The starting design was a helical minibinder of 93 residues, set against a DUF488 domain-containing protein from Paraburkholderia.

Target sequence: MTKPAIDIQRVYEPLPENGHHCYLVDRLWPRGLSKEKLANVEWLKEVAPSTELRQWFHKDPEQWTEFRKRYLAELNANPDAWRPLAEAAGNGHITLLYSSHDTERNHAIVLRDYLAKHVKHN

Starting binder: SLYSEVDDLFEDVRELFQNETANVKPKSAAGLKAAAVEKRLNKTIDDFEKGRYKYLVSNAKKILAQARDLGLTKTAAKVEQLIAAAKKFVASQ

Backbone model:
């Protein structure tokens, strides 16, 4: 099986290639990590879920299916936020970094799947 | 859980604070005050995560006063919710 063009991992795990080709896709800077530690990581906070959507989900985390639907709608409405990621993934392997403790229900999973449908290989 | 309610509210406060201070110039008087708020907020979260609850409510009240002084309306409203949740949490300990 071929390796996927887009991986995701927690920002607190050891970074591949010292953070090169890594993109932090949280709106909020991860606590406890210095700018120097993430110096090679590109912070793309505009691609993260809106403040309103994130706070809504905090109030009702059992609504994962609705969160996914609303976040996909936000991505569809703002292609300028994610198009550079899709272009990067078309040119080589990239890693999306997130800070959530929930490794199975987080926005980076949604974003990875979304980008995979929009990657154009050169 | 009551712990996770406080934890989520801290995240919400951090995000609103970041949003409401995004255009504040760091070396201005407001920027220096905002940096002081951020330092207290991070210390308070740090203590909470380490199981140190003695000053949780009092520090949250100080953050509220600082946020109000800076006109951070959405941050202040969320800190009010944090204070209420923190009181319930501490009482459960």
């Amino acid at each position: 099986m071929t390796k996927p063009a887009i991986d995701i991992q927690r920002v607190y795990e050891p970074l591949p290639e010292n953070g090169h080709h890594c993109y932090l896709v949280d709106r909020l800077w991860p606590r406890g990590l210095s700018k120097e530690k993430l110096a090679n990581v590109e912070w793309l906070k505009e691609v993260a879920p809106s403040t309103e959507l994130r706070q809504w989900f905090h109030k009702d985390p059992e609504q994962w299916t609705e969160f996914r639907k609303r976040y996909l709608a936000e991505l569809n409405a703002n292609p300028d936020a994610w198009r550079p990621l899709a272009e990067a993934a078309g040119n080589g392997h990239i890693t999306l970094l997130y800070s959530s403790h929930d490794t199975e229900r987080n926005h980076a999973i949604v974003l990875r799947d979304y980008l995979a449908k929009h990657v154009k290989h050169n | 859980s009551l712990y996770s309610e406080v934890d989520d509210l801290f995240e919400d406060v951090r995000e609103l604070f970041q949003n409401e201070t995004a255009n504040v110039k760091p070396k201005s008087a407001a920027g220096l005050k905002a940096a002081a708020v951020e330092k207290r907020l991070n210390k308070t979260i740090d203590d909470f995560e380490k199981g140190r609850y003695k000053y949780l409510v009092s520090n949250a009240k100080k953050i509220l006063a600082q946020a109000r002084d800076l006109g951070l309306t959405k941050t202040a409203a969320k800190v009010e919710q944090l204070i209420a949740a923190a009181k319930k949490f501490v009482a459960s300990q």

All structures and binding outcomes described here were computed, not measured.

The binder's first helix presented an acidic face to a helical stretch of the target: Asp8 lay against target His58, while Glu11, Asp12 and Glu15 formed salt bridges with target Arg54. Binder Arg14 and Gln18 hydrogen-bonded to the backbone of a target loop, and Ile45, Asp46 and Glu49 of the binder's second helix gathered around that loop's Arg31. Each step altered the best design so far, called the reference.

## Step 1: E15I

Binder Glu15, changed to isoleucine, had paired with target Arg27 and Arg54 and hydrogen-bonded to Thr51. When E15I was introduced, predicted binding stayed about the same. Ile15 rested against target Leu28 and Thr51, so nonpolar contact may have offset the lost polar bonds. The reference kept its glutamate.

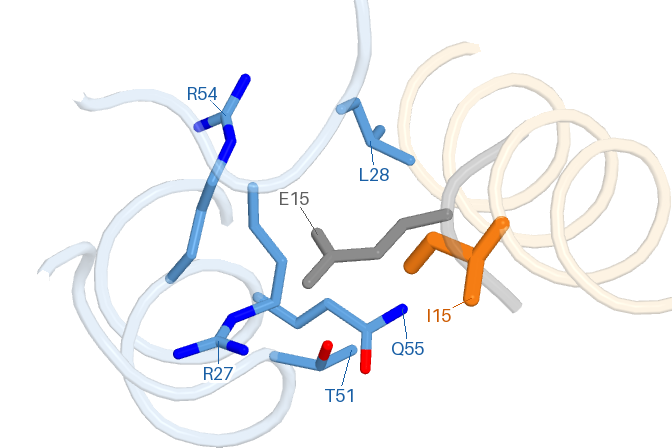
E15I near target Arg27, Leu28, Thr51 and Arg54, with the old side chain gray, the new one orange and target residues blue. Dashes in these pictures mark polar contacts in a single prediction; the description keeps to bonds found in a majority of the models.

## Step 2: S4F and L16A

Binder Ser4 had no lasting contact, and Leu16 only grazed target Thr51 and Gln55. Upon S4F and L16A, the complex was predicted to form far more readily, and this variant became the reference. Phe4 lay against target His58, while Ala16 made no stable contact. The binder shifted, giving Asp7 a hydrogen bond to target His58 and Asp8 a salt bridge with target Lys59. The added ring, the reduced bulk at position 16, or both may have favored this new seating.

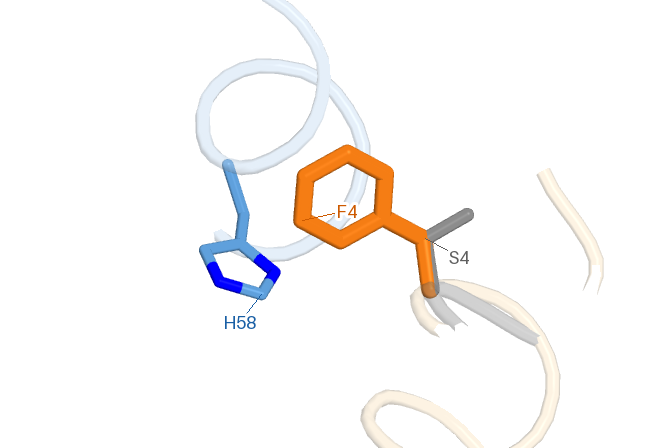
S4F beside target His58, with the old binder laid onto the new pose.

## Step 3: F4S and A60L

Binder Phe4 had touched target His58, whereas Ala60, in the third helix, lay outside the interface. Here F4S with A60L lowered predicted binding, and neither was kept. Neither new residue engaged the target. Loss of the aromatic contact was the likelier cause, although an effect of Leu60 could not be excluded.

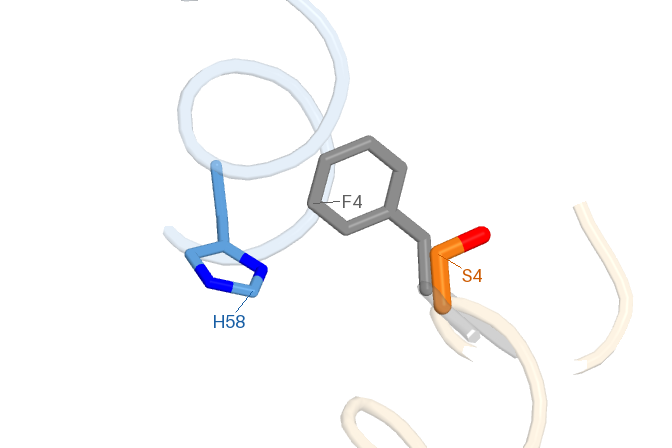
F4S beside target His58.

## Step 4: D7P and D8I

Binder Asp7 had hydrogen-bonded to target His58, and Asp8 had engaged target Gln55 and Lys59. As a result of D7P and D8I, computed affinity decreased, so both aspartates stayed. Ile8 leaned on target His58 and Lys59, but Pro7 had no partner and Phe4 left the histidine. The lost polar bonds probably mattered, as might proline's tendency to distort a helix.

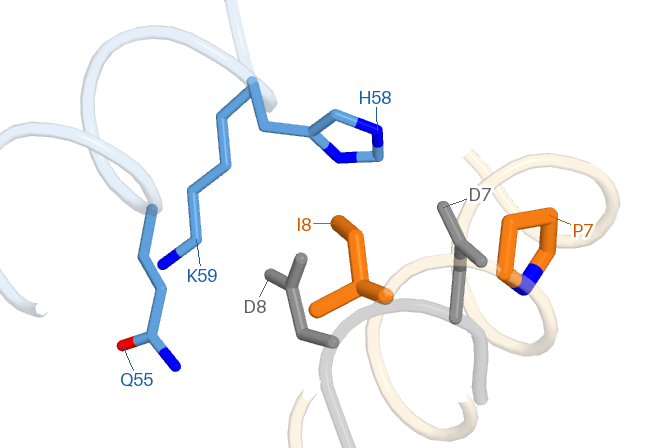
D7P and D8I near target Gln55, His58 and Lys59.

## Step 5: E11G

Binder Glu11 had formed a salt bridge with target Arg54. Following E11G, modelled affinity fell far below that of the reference, and the change was dropped. Gly11 merely brushed target Leu28. This single change suggested that the charge pair was important, although glycine may also have loosened the helix.

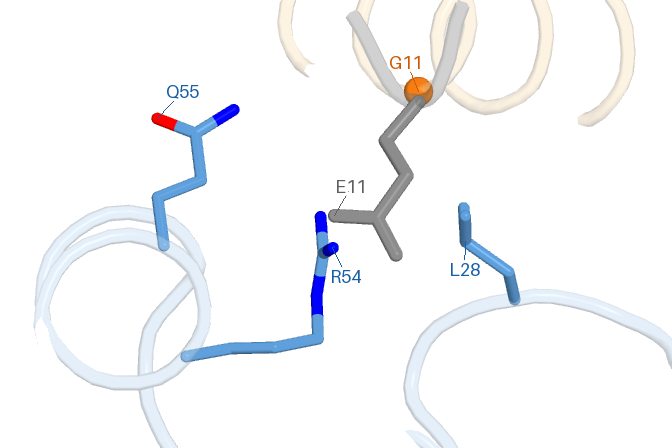
E11G near target Leu28, Arg54 and Gln55.

## Step 6: Q18R and N42D

Binder Gln18 had nestled against target Leu28 and Trp29, hydrogen-bonding to the latter's backbone, and Asn42 had touched target Arg31. With Q18R and N42D in place, the binder was expected to bind far worse, and the reference stood. No reliable arrangement emerged, so contacts could not explain the loss. Arginine may have been too long or too positive for an arginine-bearing loop.

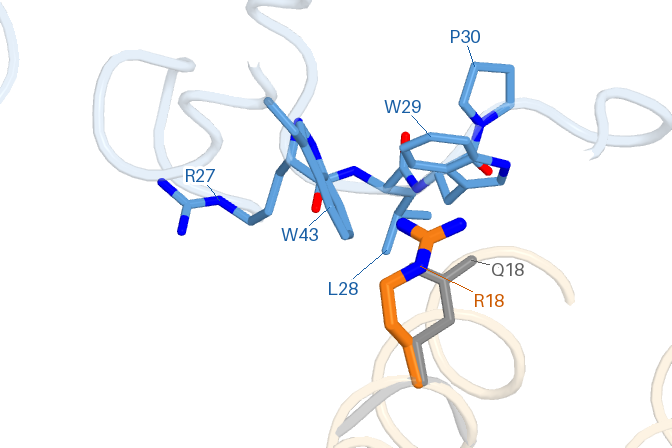
Q18R, laid onto the earlier pose, near target Arg27, Leu28, Trp29 and Trp43.

## Step 7: D8A and E49H

Binder Asp8 and Glu49 had paired with target Lys59 and Arg31, respectively. When D8A and E49H were introduced, predicted binding weakened, and both were set aside. Ala8 touched target His58, and His49 scarcely reached target Arg31. Binder Asp12 also replaced Glu11 as the partner of target Arg54. Removing two acids from opposite a basic surface was a plausible cause, but their shares were unresolved.

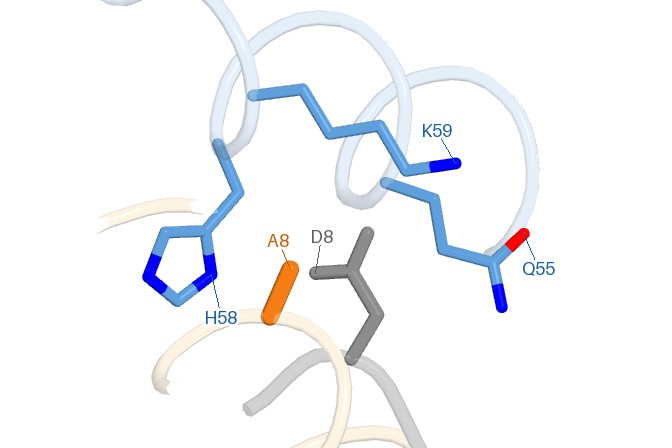
D8A near target Gln55, His58 and Lys59.

## Step 8: E11T and I45F

Binder Glu11 had paired with target Arg54, and Ile45 had lain along target Arg31. Upon E11T and I45F, the modelled complex formed less readily, and neither was retained. Both new residues touched the same arginines, but threonine could not form a salt bridge, and binder Asp8 lost its bridge to target Lys59. The missing charge fitted step 5, although the bulk of Phe45 may have contributed.

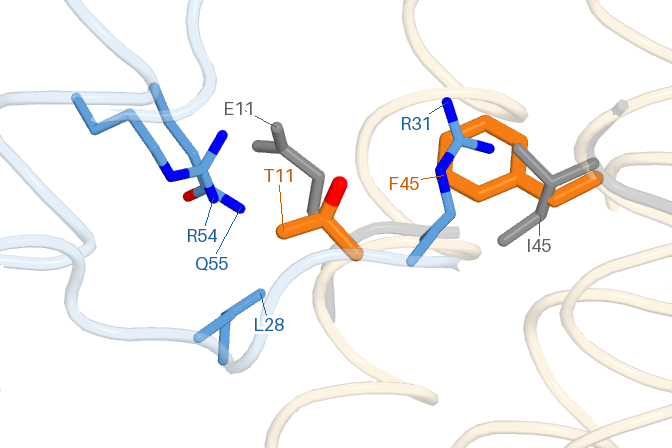
E11T and I45F near target Leu28, Arg31, Arg54 and Gln55.

## Step 9: Q18S and E49I

Binder Gln18 had bonded to the backbone of target Trp29, and Glu49 had paired with target Arg31. Here Q18S with E49I sharply lowered predicted binding, leaving the reference unchanged. The variant could not be placed with confidence. Short serine and uncharged isoleucine may have released two holds on the same loop.

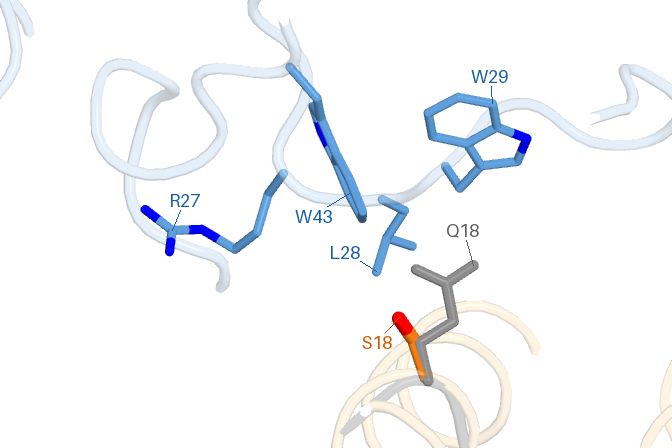
Q18S, laid onto the earlier pose, near target Arg27, Leu28, Trp29 and Trp43.

## Step 10: E15Y

In the reference, binder Glu15 touched target Leu28 and hydrogen-bonded to Thr51. As a result of E15Y, computed affinity decreased, and glutamate remained. Tyr15 lay against target Arg27 and Leu28 without the hydrogen bond. Isoleucine had lost that bond harmlessly in the starting pose, so the ring's size was perhaps the greater problem.

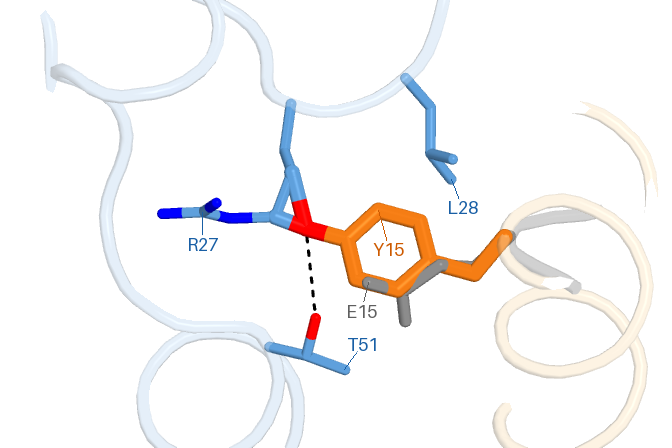
E15Y near target Arg27, Leu28 and Thr51.

## Step 11: D12G and E15R

Binder Asp12 and Glu15 had hydrogen-bonded to target Gln55 and Thr51, respectively. Predicted affinity following D12G and E15R dropped steeply against the reference, and both were discarded. With no dependable pose, the cause remained uncertain. Arg15 may have been repelled by target Arg27 and Arg54, and Gly12 may have destabilized the helix.

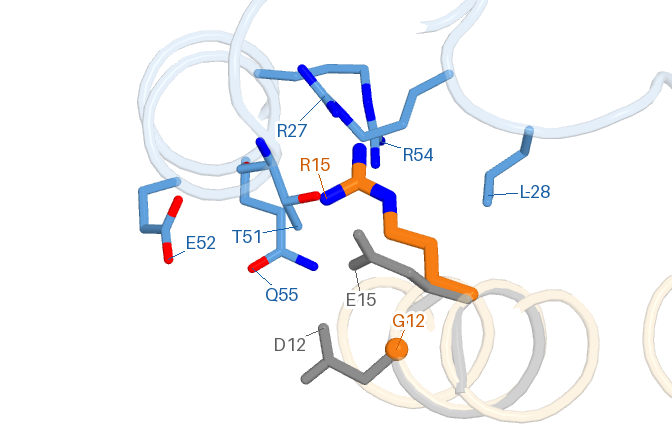
D12G and E15R, laid onto the earlier pose, near target Arg27, Thr51, Arg54 and Gln55.

## Step 12: R14W and D46F

Binder Arg14 had touched target Leu28 and Arg31 and bonded to the Trp29 backbone, while binder Asp46 only skimmed Arg31. With R14W and D46F in place, the binder was expected to bind much worse, and neither was adopted. Trp14 kept the backbone bond and the Arg31 contact but lost Leu28, and Phe46 found no partner. The binder shifted, with Asp7 and Glu11 now pairing with target Arg31. The bulky rings may have disfavored the earlier seating against target His58.

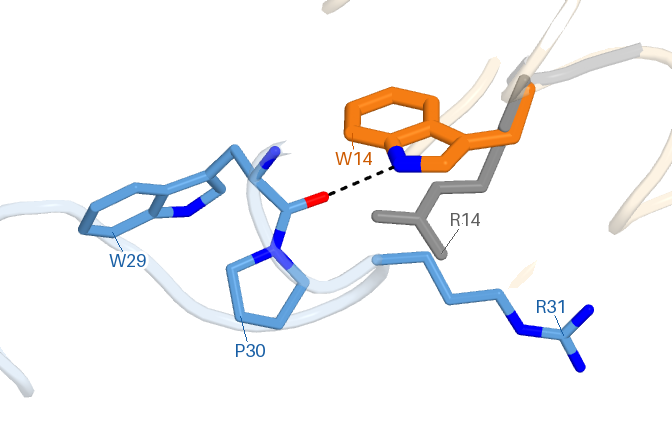
R14W near target Trp29, Pro30 and Arg31, with the old binder laid onto the new pose.

## Step 13: N42D and I45L

Binder Asn42 and Ile45 had both rested against target Arg31. When N42D and I45L were introduced, predicted binding improved, and this variant became the reference. Both residues still touched Arg31, and binder Phe4 lost its contact with target His58, so contacts did not explain the gain. Extra negative charge near the arginine or a better-fitting leucine may have helped. The result also made Q18R the likelier source of the loss in step 6.

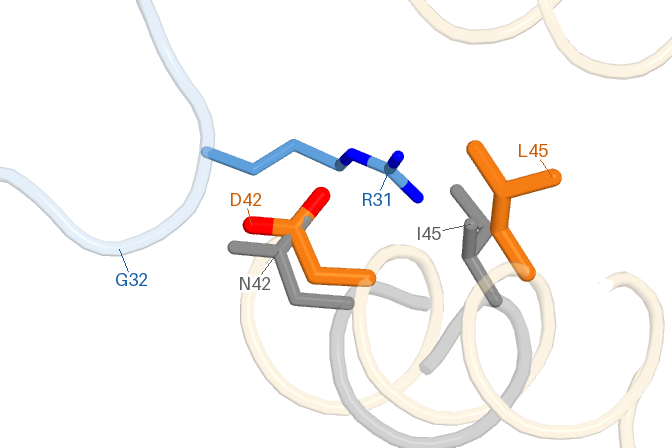
N42D and I45L near target Arg31 and Gly32.

## Step 14: E11R and E15D

Binder Glu11 now bonded to both Arg54 and Gln55 of the target, while Glu15 still bonded to target Thr51. Upon E11R and E15D, the complex was predicted to form far less readily, and the reference stood. Arg11 brought positive charge close to target Arg54, and Asp15 exchanged its hydrogen bond for a salt bridge with target Arg27. Repulsion at position 11 probably outweighed the new pairing.

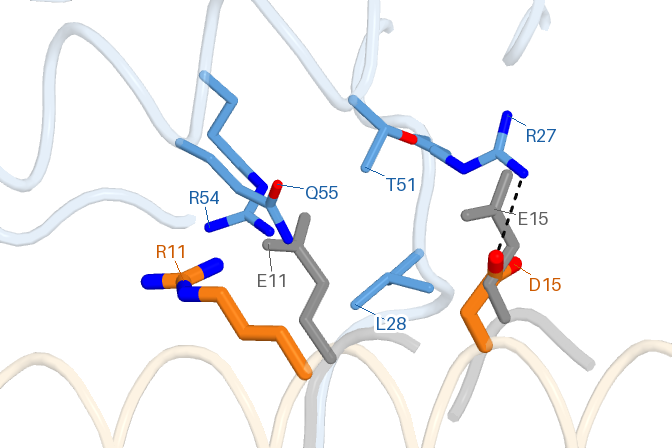
E11R and E15D near target Arg27, Leu28, Thr51 and Arg54.

## Step 15: D12L

Binder Asp12 had hydrogen-bonded to target Gln55. Here D12L raised predicted binding and was carried into the reference. Leu12 made only glancing contact with target Thr51 and Gln55, which hardly explained the gain. Leucine favors helices more than aspartate does, and it may also have avoided the cost of partly burying a charge.

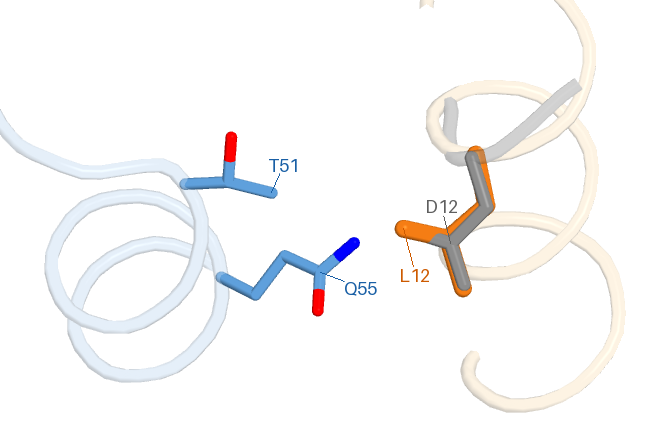
D12L near target Thr51 and Gln55.

## Step 16: E11R and E15Q

Binder Glu11 had retained its bonds to target Arg54 and Gln55, and Glu15 its bond to target Thr51. As a result of E11R and E15Q, computed affinity decreased greatly, and neither was kept. No trustworthy pose emerged. Repulsion from target Arg54 was again plausible, although E11R was never tested alone.

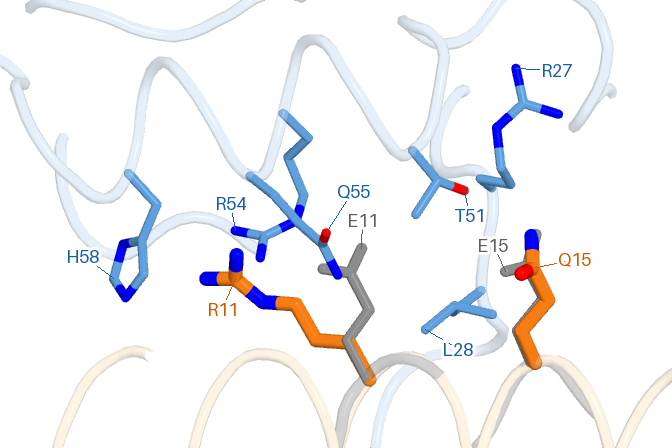
E11R and E15Q, laid onto the earlier pose, near target Thr51, Arg54 and Gln55.

## What the predictions favored

The best design was that of step 15. It carried S4F, D12L, L16A, N42D and I45L, had a confidently modelled interface, and was predicted to bind far better than the start.

Final binder: SLYFEVDDLFELVREAFQNETANVKPKSAAGLKAAAVEKRLDKTLDDFEKGRYKYLVSNAKKILAQARDLGLTKTAAKVEQLIAAAKKFVASQ

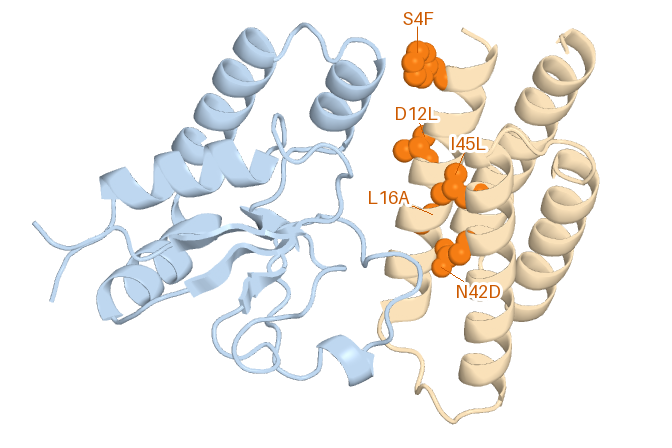
The final complex, with the target pale blue, the binder pale orange and side chains that differ from the start as orange spheres.

The predictions favored an acidic binder face against this basic site. The clearest preference was for Glu11 opposite target Arg54. Paired changes also supported Asp7 by target His58, Asp8 by target Lys59, and an aromatic Phe4, which finally rested on that lysine. Along the target loop, the favored binder kept Arg14 and Gln18 bonded to the backbone, and surrounded target Arg31 with acidic Asp42 and Glu49 and aliphatic Leu45. Helix-friendly Leu12 and small Ala16 suited the binder's interface edge, while position 15 accepted glutamate or, in the starting pose, isoleucine.

The predictions disfavored removing the acid at binder position 11 and placing tyrosine at 15. On the less certain evidence of paired changes, they also argued against arginine at 11, 15 or 18, serine at 18, large rings at 14, 45 or 46, and proline or glycine within the first helix.